Side-chain swaps in a minibinder against a Haloplanus FilR1 domain protein

The target is a Haloplanus protein containing the middle domain of the methanogenesis regulator FilR1. Its site combines short helical stretches with loops rich in aspartate and proline. All structures and outcomes here are computational predictions for the interface, not measurements.

Target sequence: MPDTALEYLAGSSVRPATLAAFREHGRLSLRNLDDRVSASRRTLKRTLTTMESRGWIRRVDGVYEFTALGDAIFDAYETFRDRERLAERVRPFLEHTPAEAFDLDIDALADANVVAPDDDPTAPVDRLMELRAEAARLREYAPFLLIDSVRQLAARVDNGQSAPDVTLVLETGRPGGTTPEYRERFETLASAPSVDICRYPDGVPFAFGVADGHAFIGAADLDGMPCALLEGDSPELVAWVERTLDDYLDAAKPLTPE

Starting 92-residue binder: DKKKHKKIVKKLLKKLQKYADRGLFSKDIYLFIRLIVRYLLKNGIISSVEIRIEPFTDGDDDWDRLYLRLRINDDDDDDTVSFDLTYRRDDD

The two are predicted to dock like this:
Amino acid sequence: MPDTALEYLAGSSVRPATLAAFREHGRLSLRNLDDRVSASRRTLKRTLTTMESRGWIRRVDGVYEFTALGDAIFDAYETFRDRERLAERVRPFLEHTPAEAFDLDIDALADANVVAPDDDPTAPVDRLMELRAEAARLREYAPFLLIDSVRQLAARVDNGQSAPDVTLVLETGRPGGTTPEYRERFETLASAPSVDICRYPDGVPFAFGVADGHAFIGAADLDGMPCALLEGDSPELVAWVERTLDDYLDAAKPLTPE
Amino acid sequence: DKKKHKKIVKKLLKKLQKYADRGLFSKDIYLFIRLIVRYLLKNGIISSVEIRIEPFTDGDDDWDRLYLRLRINDDDDDDTVSFDLTYRRDDD
Repeated sequence: MPDTALEYLAGSSVRPATLAAFREHGRLSLRNLDDRVSASRRTLKRTLTTMESRGWIRRVDGVYEFTALGDAIFDAYETFRDRERLAERVRPFLEHTPAEAFDLDIDALADANVVAPDDDPTAPVDRLMELRAEAARLREYAPFLLIDSVRQLAARVDNGQSAPDVTLVLETGRPGGTTPEYRERFETLASAPSVDICRYPDGVPFAFGVADGHAFIGAADLDGMPCALLEGDSPELVAWVERTLDDYLDAAKPLTPE
Repeated sequence: DKKKHKKIVKKLLKKLQKYADRGLFSKDIYLFIRLIVRYLLKNGIISSVEIRIEPFTDGDDDWDRLYLRLRINDDDDDDTVSFDLTYRRDDD
């Protein structure tokens, strides 16, 4: 015999379906329940008997009435189930992120998307490059920028009228490239009045930031290789990323020649 | 399925060539190679990889020629896919 409500409700799909019917209707006879829940009449009778003995429903003149206890129990079960489904949906991000590094309530991720390397191992990096290329306003930490991003941003700041507003925090002492083209493009970008670049030591191995009110957070495996990109627009997620960036900016050093 | 595995390998190597055609230098190429190779190994699509880098000089420039040889994971035959590219070395 299950000791807890959780064990009991998890043991059969009939059980949470019965409580859902009671939440919707408040009072149900066995006949009413038989019409709404797919199970044998014998199974429904046993379910009603057990739920009555647990105090989740009570019998009044041949009809069962939903109690406040039953409602509280079902709410707790549904909350657990909803949060579990959410965690599984964003698993590629969460399982590579230390628990202490991500103190945002998981419900803030309800509308978020995760780009994972299912059948395309470069997909998280590709998505990040798309976000950079399209942003009118970009605030980001990255260890370094690939030349594609430097090219795209530098061309846009040269175009004046479509110049993006860019705040970049790059890893201290990690050069992005040494070719003459990279240096020239990066100098163009760094000299633009709409662009602020600074350095931060010991950052994360993949990027995070906000592009036009759209937050993104990269996850890397234990070898430091990009393996997921979480992205979304929820105000709670955006605010969390902005605060984390502000912490980096507060500790960052200006980009100085000497 | 050997045919599916070989198609996946060729698709990803074509993607790597596209990155190289954008003018990426050695650090960028190595990131994408590591991502692709680790994916192929972890998913059992290839059984092994051989990487060889041959430095050379042409004119005033230093170059690397990178070779990849990927063994397709197959029950019947050992099949390989070879890939190479040449890029200017980004010395530190």

Each step is compared with the baseline, the best design so far. Swaps are always in the binder.

The first step is K27R/L35W. In the second helix, Lys27 grazes target Pro175, and Leu35 rests on target Thr122 and Met225. Predicted binding is down, and the baseline stands. The complex can no longer be modelled reliably; tryptophan may be too bulky at 35, though the swaps are not separated.

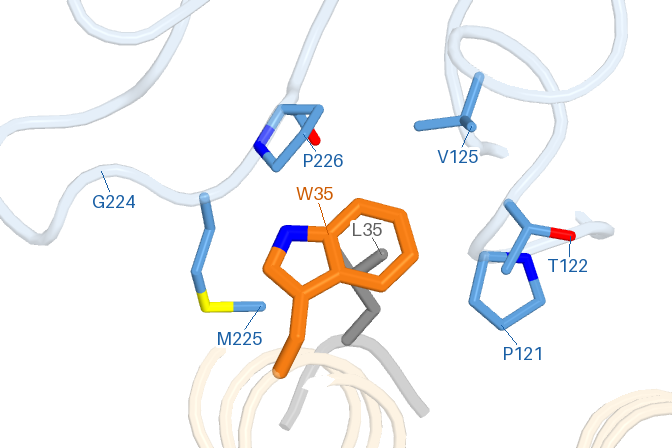
L35W near target Thr122, Met225 and Pro226, with the old side chain gray, the new one orange and target residues blue. Throughout, dashed lines are the polar contacts of just the one model drawn; a bond that most other predictions lack is treated as absent in the text.

F32H/I36P alters the same helix, where Phe32 lies against target Thr122, Val125 and Leu146, and Ile36 brushes Pro121 and Thr122. Modelled binding drops, and the pair is discarded. No dependable placement emerges, plausibly because proline disrupts the helix.

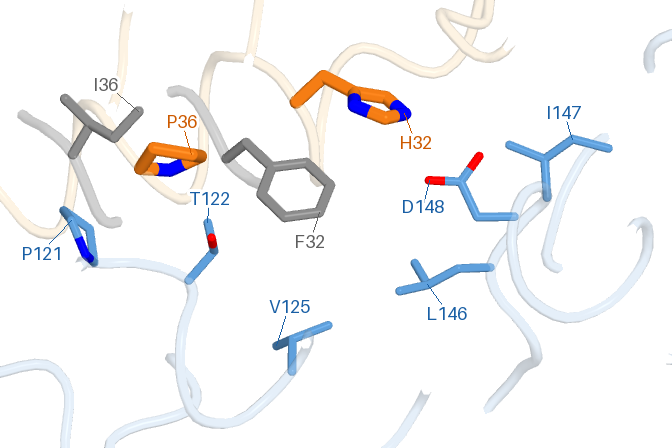
F32H/I36P near target Pro121, Thr122, Val125 and Leu146.

F32R alone replaces that phenylalanine and its contacts with target Thr122, Val125 and Leu146. The result is a stronger predicted binder, which becomes the baseline. Arg32 still touches Thr122 and adds a salt bridge to target Asp148, suggesting that a long cation suits this acidic neighbourhood better than a ring.

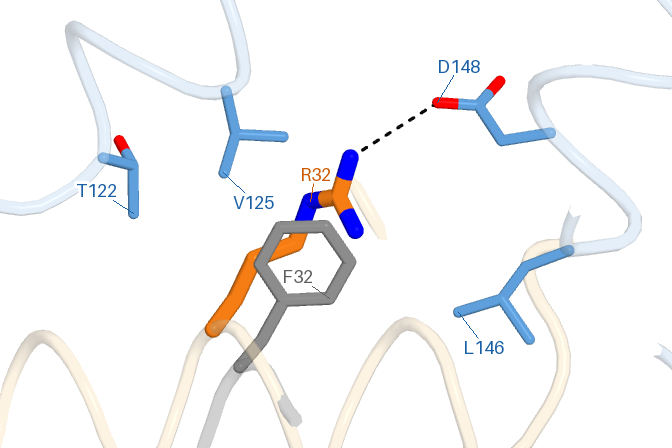
F32R with target Thr122, Val125, Leu146 and Asp148.

Next is R38K/D91E. Arg38, in the second helix, pairs with target Asp221 and Asp223 and leans on Met225; Asp91, in the tail, skims target Thr178. The computed interface becomes stronger, and both swaps are kept. Lys38 retains the salt bridges without the Met225 contact, while the backbone of Glu91 hydrogen-bonds to Thr178. Either swap could be responsible.

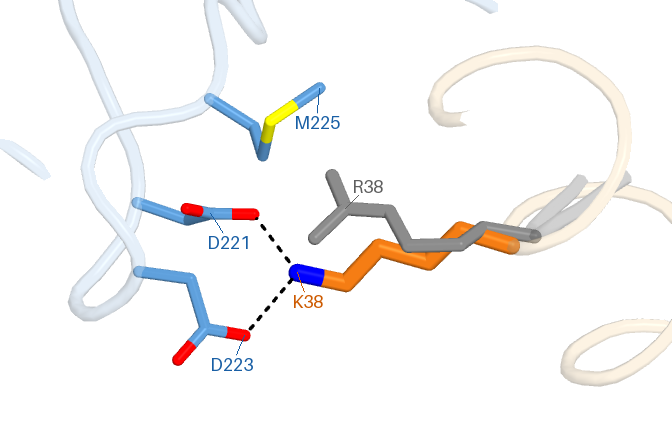
R38K with target Asp221, Asp223 and Met225.

In L12I/D28N, the first helix's Leu12 starts against target Pro121, and the second helix's Asp28 against Leu146. Predicted binding appears greatly diminished, and the baseline holds. Ile12 keeps its contact, and Asn28 hydrogen-bonds to the backbone of target Ile147 and Asp148. However, binder Tyr19 loses its hydrogen bonds and Arg22 its salt bridge, so a shifted first helix may outweigh the local gain.

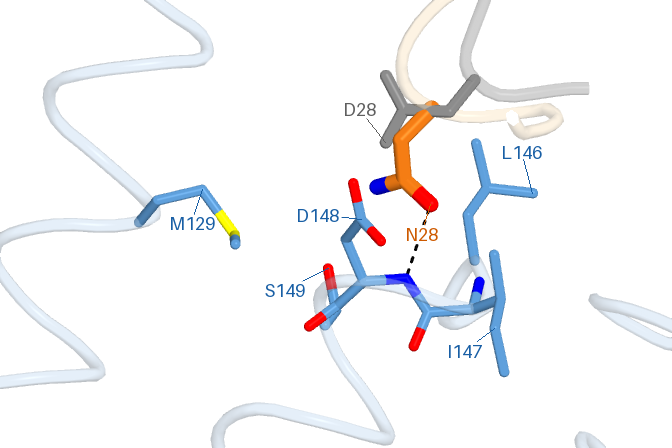
D28N with target Leu146, Ile147 and Asp148.

Y19F/Y39L changes a tyrosine in each helix. Tyr19 hydrogen-bonds to target Thr122 and Asp126; Tyr39 covers target Asp118, Asp119 and Pro121 and bonds to the Asp118 backbone. The prediction is that binding is far down, so neither is kept. The binder's placement becomes uncertain. Both hydroxyls are gone, and leucine may be too small to cover the loop.

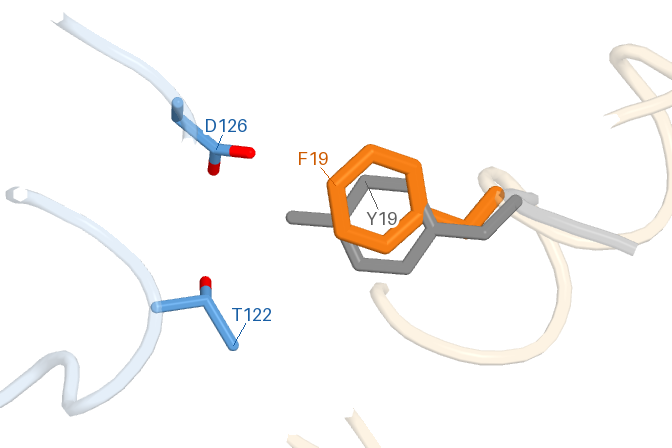
Y19F, overlaid on the baseline pose, with target Thr122 and Asp126.

K27R/Y39W follows, with Lys27 now hydrogen-bonded to the target's Pro175 backbone and Tyr39 still on the Asp118 loop. Modelled binding rises, giving a new baseline. Arg27 keeps its bond, adds one to the target's Gly176 backbone and touches Leu146. Trp39 extends its coverage to target Pro117, bonding to that backbone. Both larger side chains probably suit these loops by combining surface contact with hydrogen-bond donors.

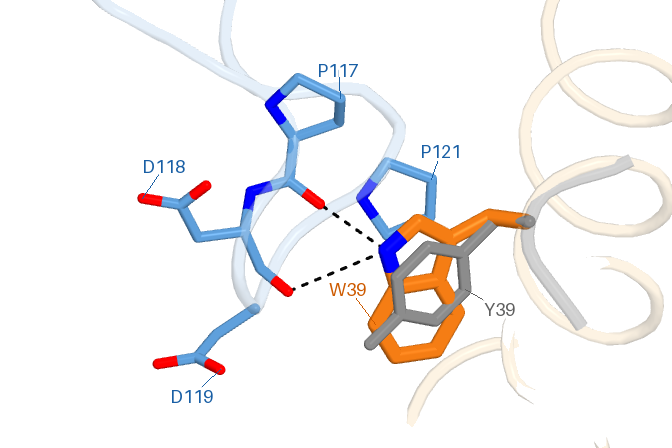
Y39W with target Pro117, Asp118, Asp119 and Pro121.

R22M/G23L acts at the end of the first helix. Arg22 forms a salt bridge with target Asp148, and both residues bond through their backbones to target Arg151. The binder ends up much weaker in the prediction, and the pair is dropped. Neither new residue holds a stable contact, and binder Lys15 and Tyr19 release target Asp126. Lost charge or lost glycine flexibility could explain this.

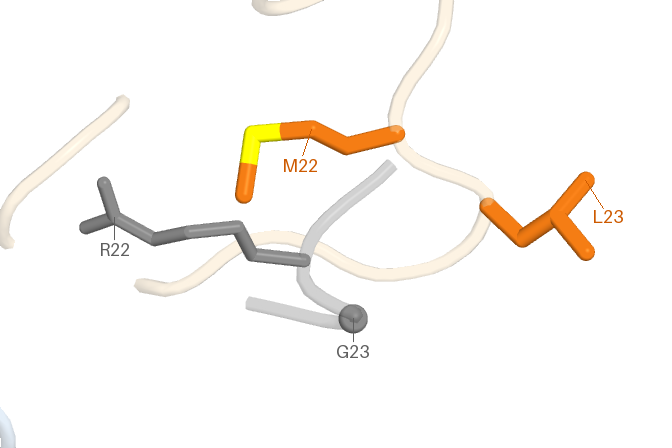
R22M/G23L, with the old binder overlaid on the new pose and no target residue near enough to draw.

K15I/W39L replaces Lys15, which pairs with target Asp120 and Asp126 and hydrogen-bonds to Thr122, and Trp39, which spans target Pro117 to Pro121. The computed interface becomes much weaker, leaving the baseline unchanged. No reliable complex is obtained. Aliphatic side chains cannot supply these polar bonds, a likely cause at either position.

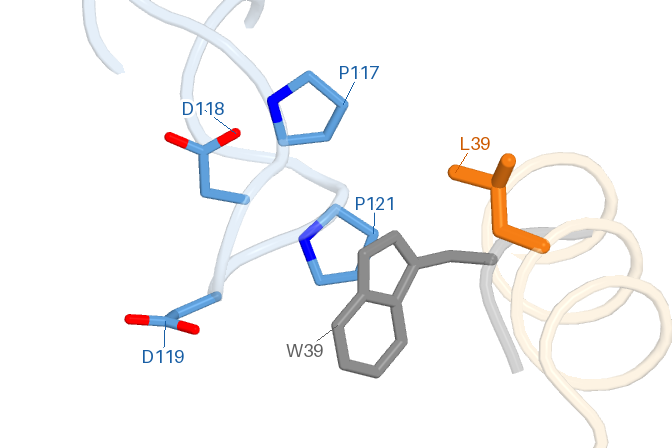
W39L, overlaid on the baseline pose, with target Pro117, Asp118, Asp119 and Pro121.

R22K/K38I concerns the cations paired with target Asp148 and with Asp221 and Asp223, respectively. Predicted binding appears sharply diminished, and the swaps are set aside. Lys22 preserves the arginine's contacts, whereas Ile38 makes none that persist, pointing to the lost charge at 38 as the likelier cause.

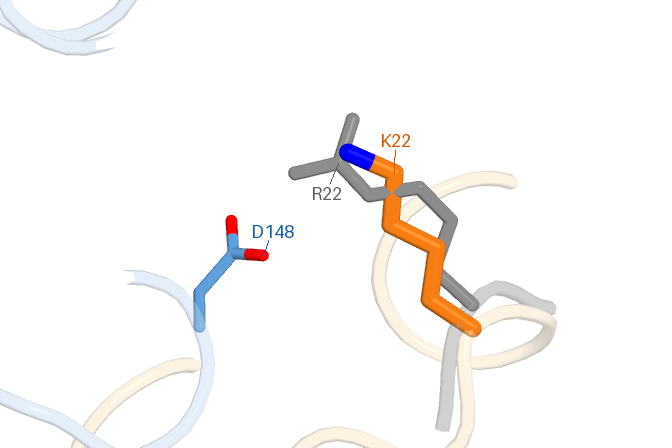
R22K with target Asp148.

In F25N/R88Q, Phe25 lies between the helices against target Ile147 and Thr179, and Arg88, in the third strand, pairs with target Glu181. Computed binding is up, and both swaps carry forward. Asn25 stays on Ile147 and bonds to the target's Gly176 backbone, Gln88 touches Thr179, and binder Arg32 gains a salt bridge to target Asp126. Better overall seating may offset the lost ion pair.

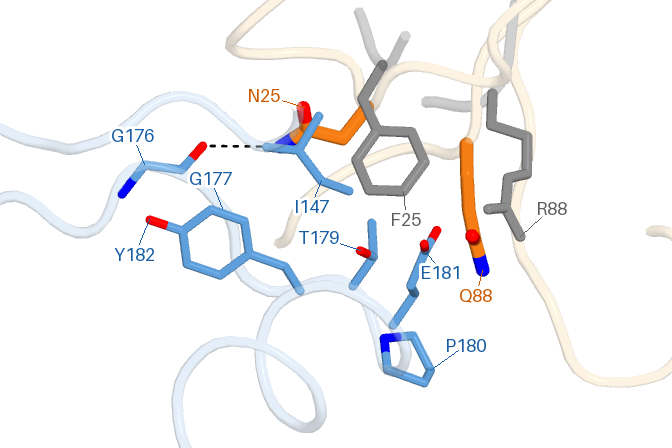
F25N/R88Q with target Ile147, Gly176, Thr179 and Glu181.

Q88F/D90A replaces Gln88, on target Thr179, and the tail's Asp90, which touches target Gly177 and hydrogen-bonds to Thr178 and Thr179. Modelled binding drops steeply, and the baseline remains. Phe88 finds no lasting partner, and Ala90 only grazes the threonines. This loop seems to prefer polar partners.

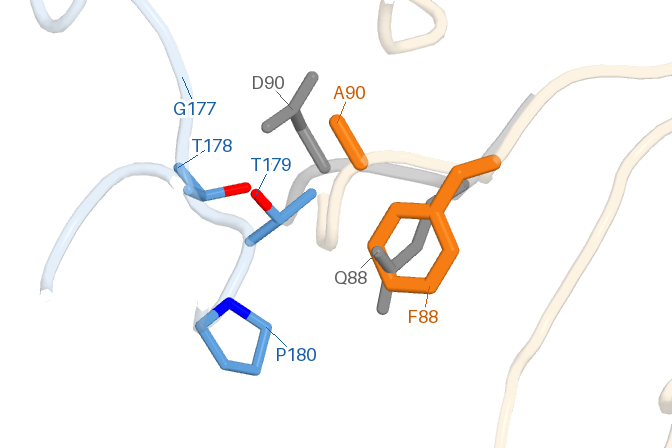
Q88F/D90A with target Gly177, Thr178 and Thr179.

D62L/L68I changes second-strand residues that make no consistent target contact. The variant is predicted to bind about like the baseline, which is retained. The new residues also stay clear of the target, probably explaining the lack of effect.

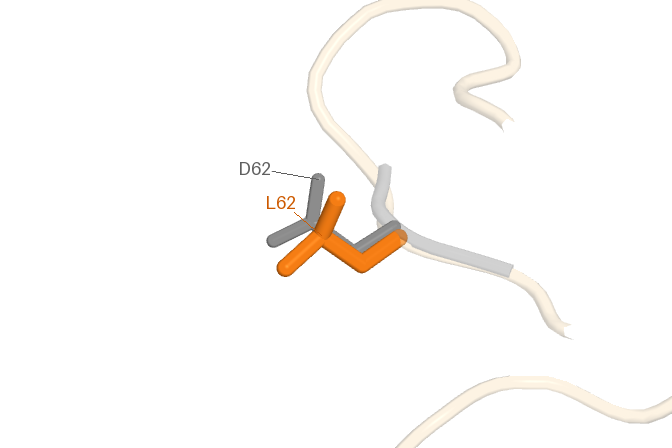
D62L, with no target residue near enough to draw.

Y19Q/D90L revisits Tyr19, bonded to target Thr122 and Asp126, and Asp90, bonded to Thr178 and Thr179. The computed interface becomes far weaker, and neither swap is adopted. Gln19 just reaches Asp126, while Leu90 touches target Gly177 and Thr178 without hydrogen bonds. As with alanine, losing the carboxylate at 90 is a plausible cause.

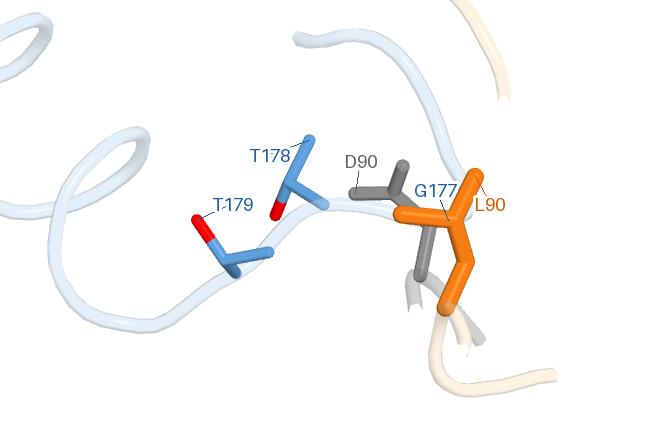
D90L with target Gly177, Thr178 and Thr179.

Y19H/L24F replaces the same Tyr19, with its bonds to Thr122 and Asp126, and loop residue Leu24, which touches target Ile147. Predicted binding appears enhanced, and both are kept. His19 only skims Asp126, so the tyrosine's bonds are dispensable in this setting. Phe24 settles against target Met129 and Asp148 and may supply the gain, although it is not tested alone.

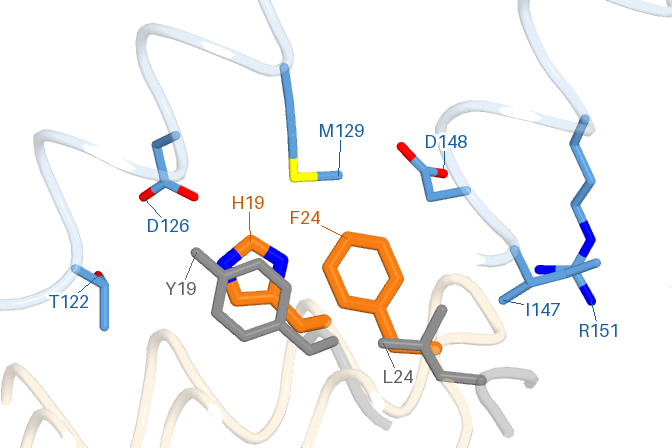
Y19H/L24F with target Thr122, Asp126, Met129, Ile147 and Asp148.

This design is the best overall, with a confidently modelled interface and far better predicted binding than the start. It carries Y19H/L24F/F25N/K27R/F32R/R38K/Y39W/R88Q/D91E.

Final binder: DKKKHKKIVKKLLKKLQKHADRGFNSRDIYLRIRLIVKWLLKNGIISSVEIRIEPFTDGDDDWDRLYLRLRINDDDDDDTVSFDLTYQRDED

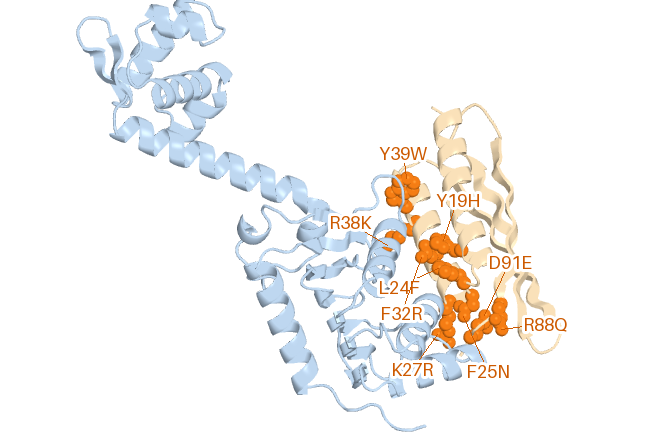
The final complex, with the target pale blue, the binder pale orange and side chains that differ from the start as orange spheres.

The predictions favor cations facing the target's aspartates: binder Lys15 at Asp120 and Asp126, Arg22 at Asp148, Arg32 at Asp126, and Lys38 at Asp221 and Asp223. They favor large hydrogen-bond donors against its loops, Arg27 at Pro175 and Trp39 at Pro117, along with Asp90 at Thr178. Nonpolar contact comes from binder Leu12, Leu35 and Ile36 around target Pro121, Thr122 and Met225, and from Phe24 at Met129. They disfavor aliphatic replacements at binder positions 15, 22, 38, 39 and 90, tryptophan at 35 and proline within the second helix, though each of these warnings rests on paired swaps.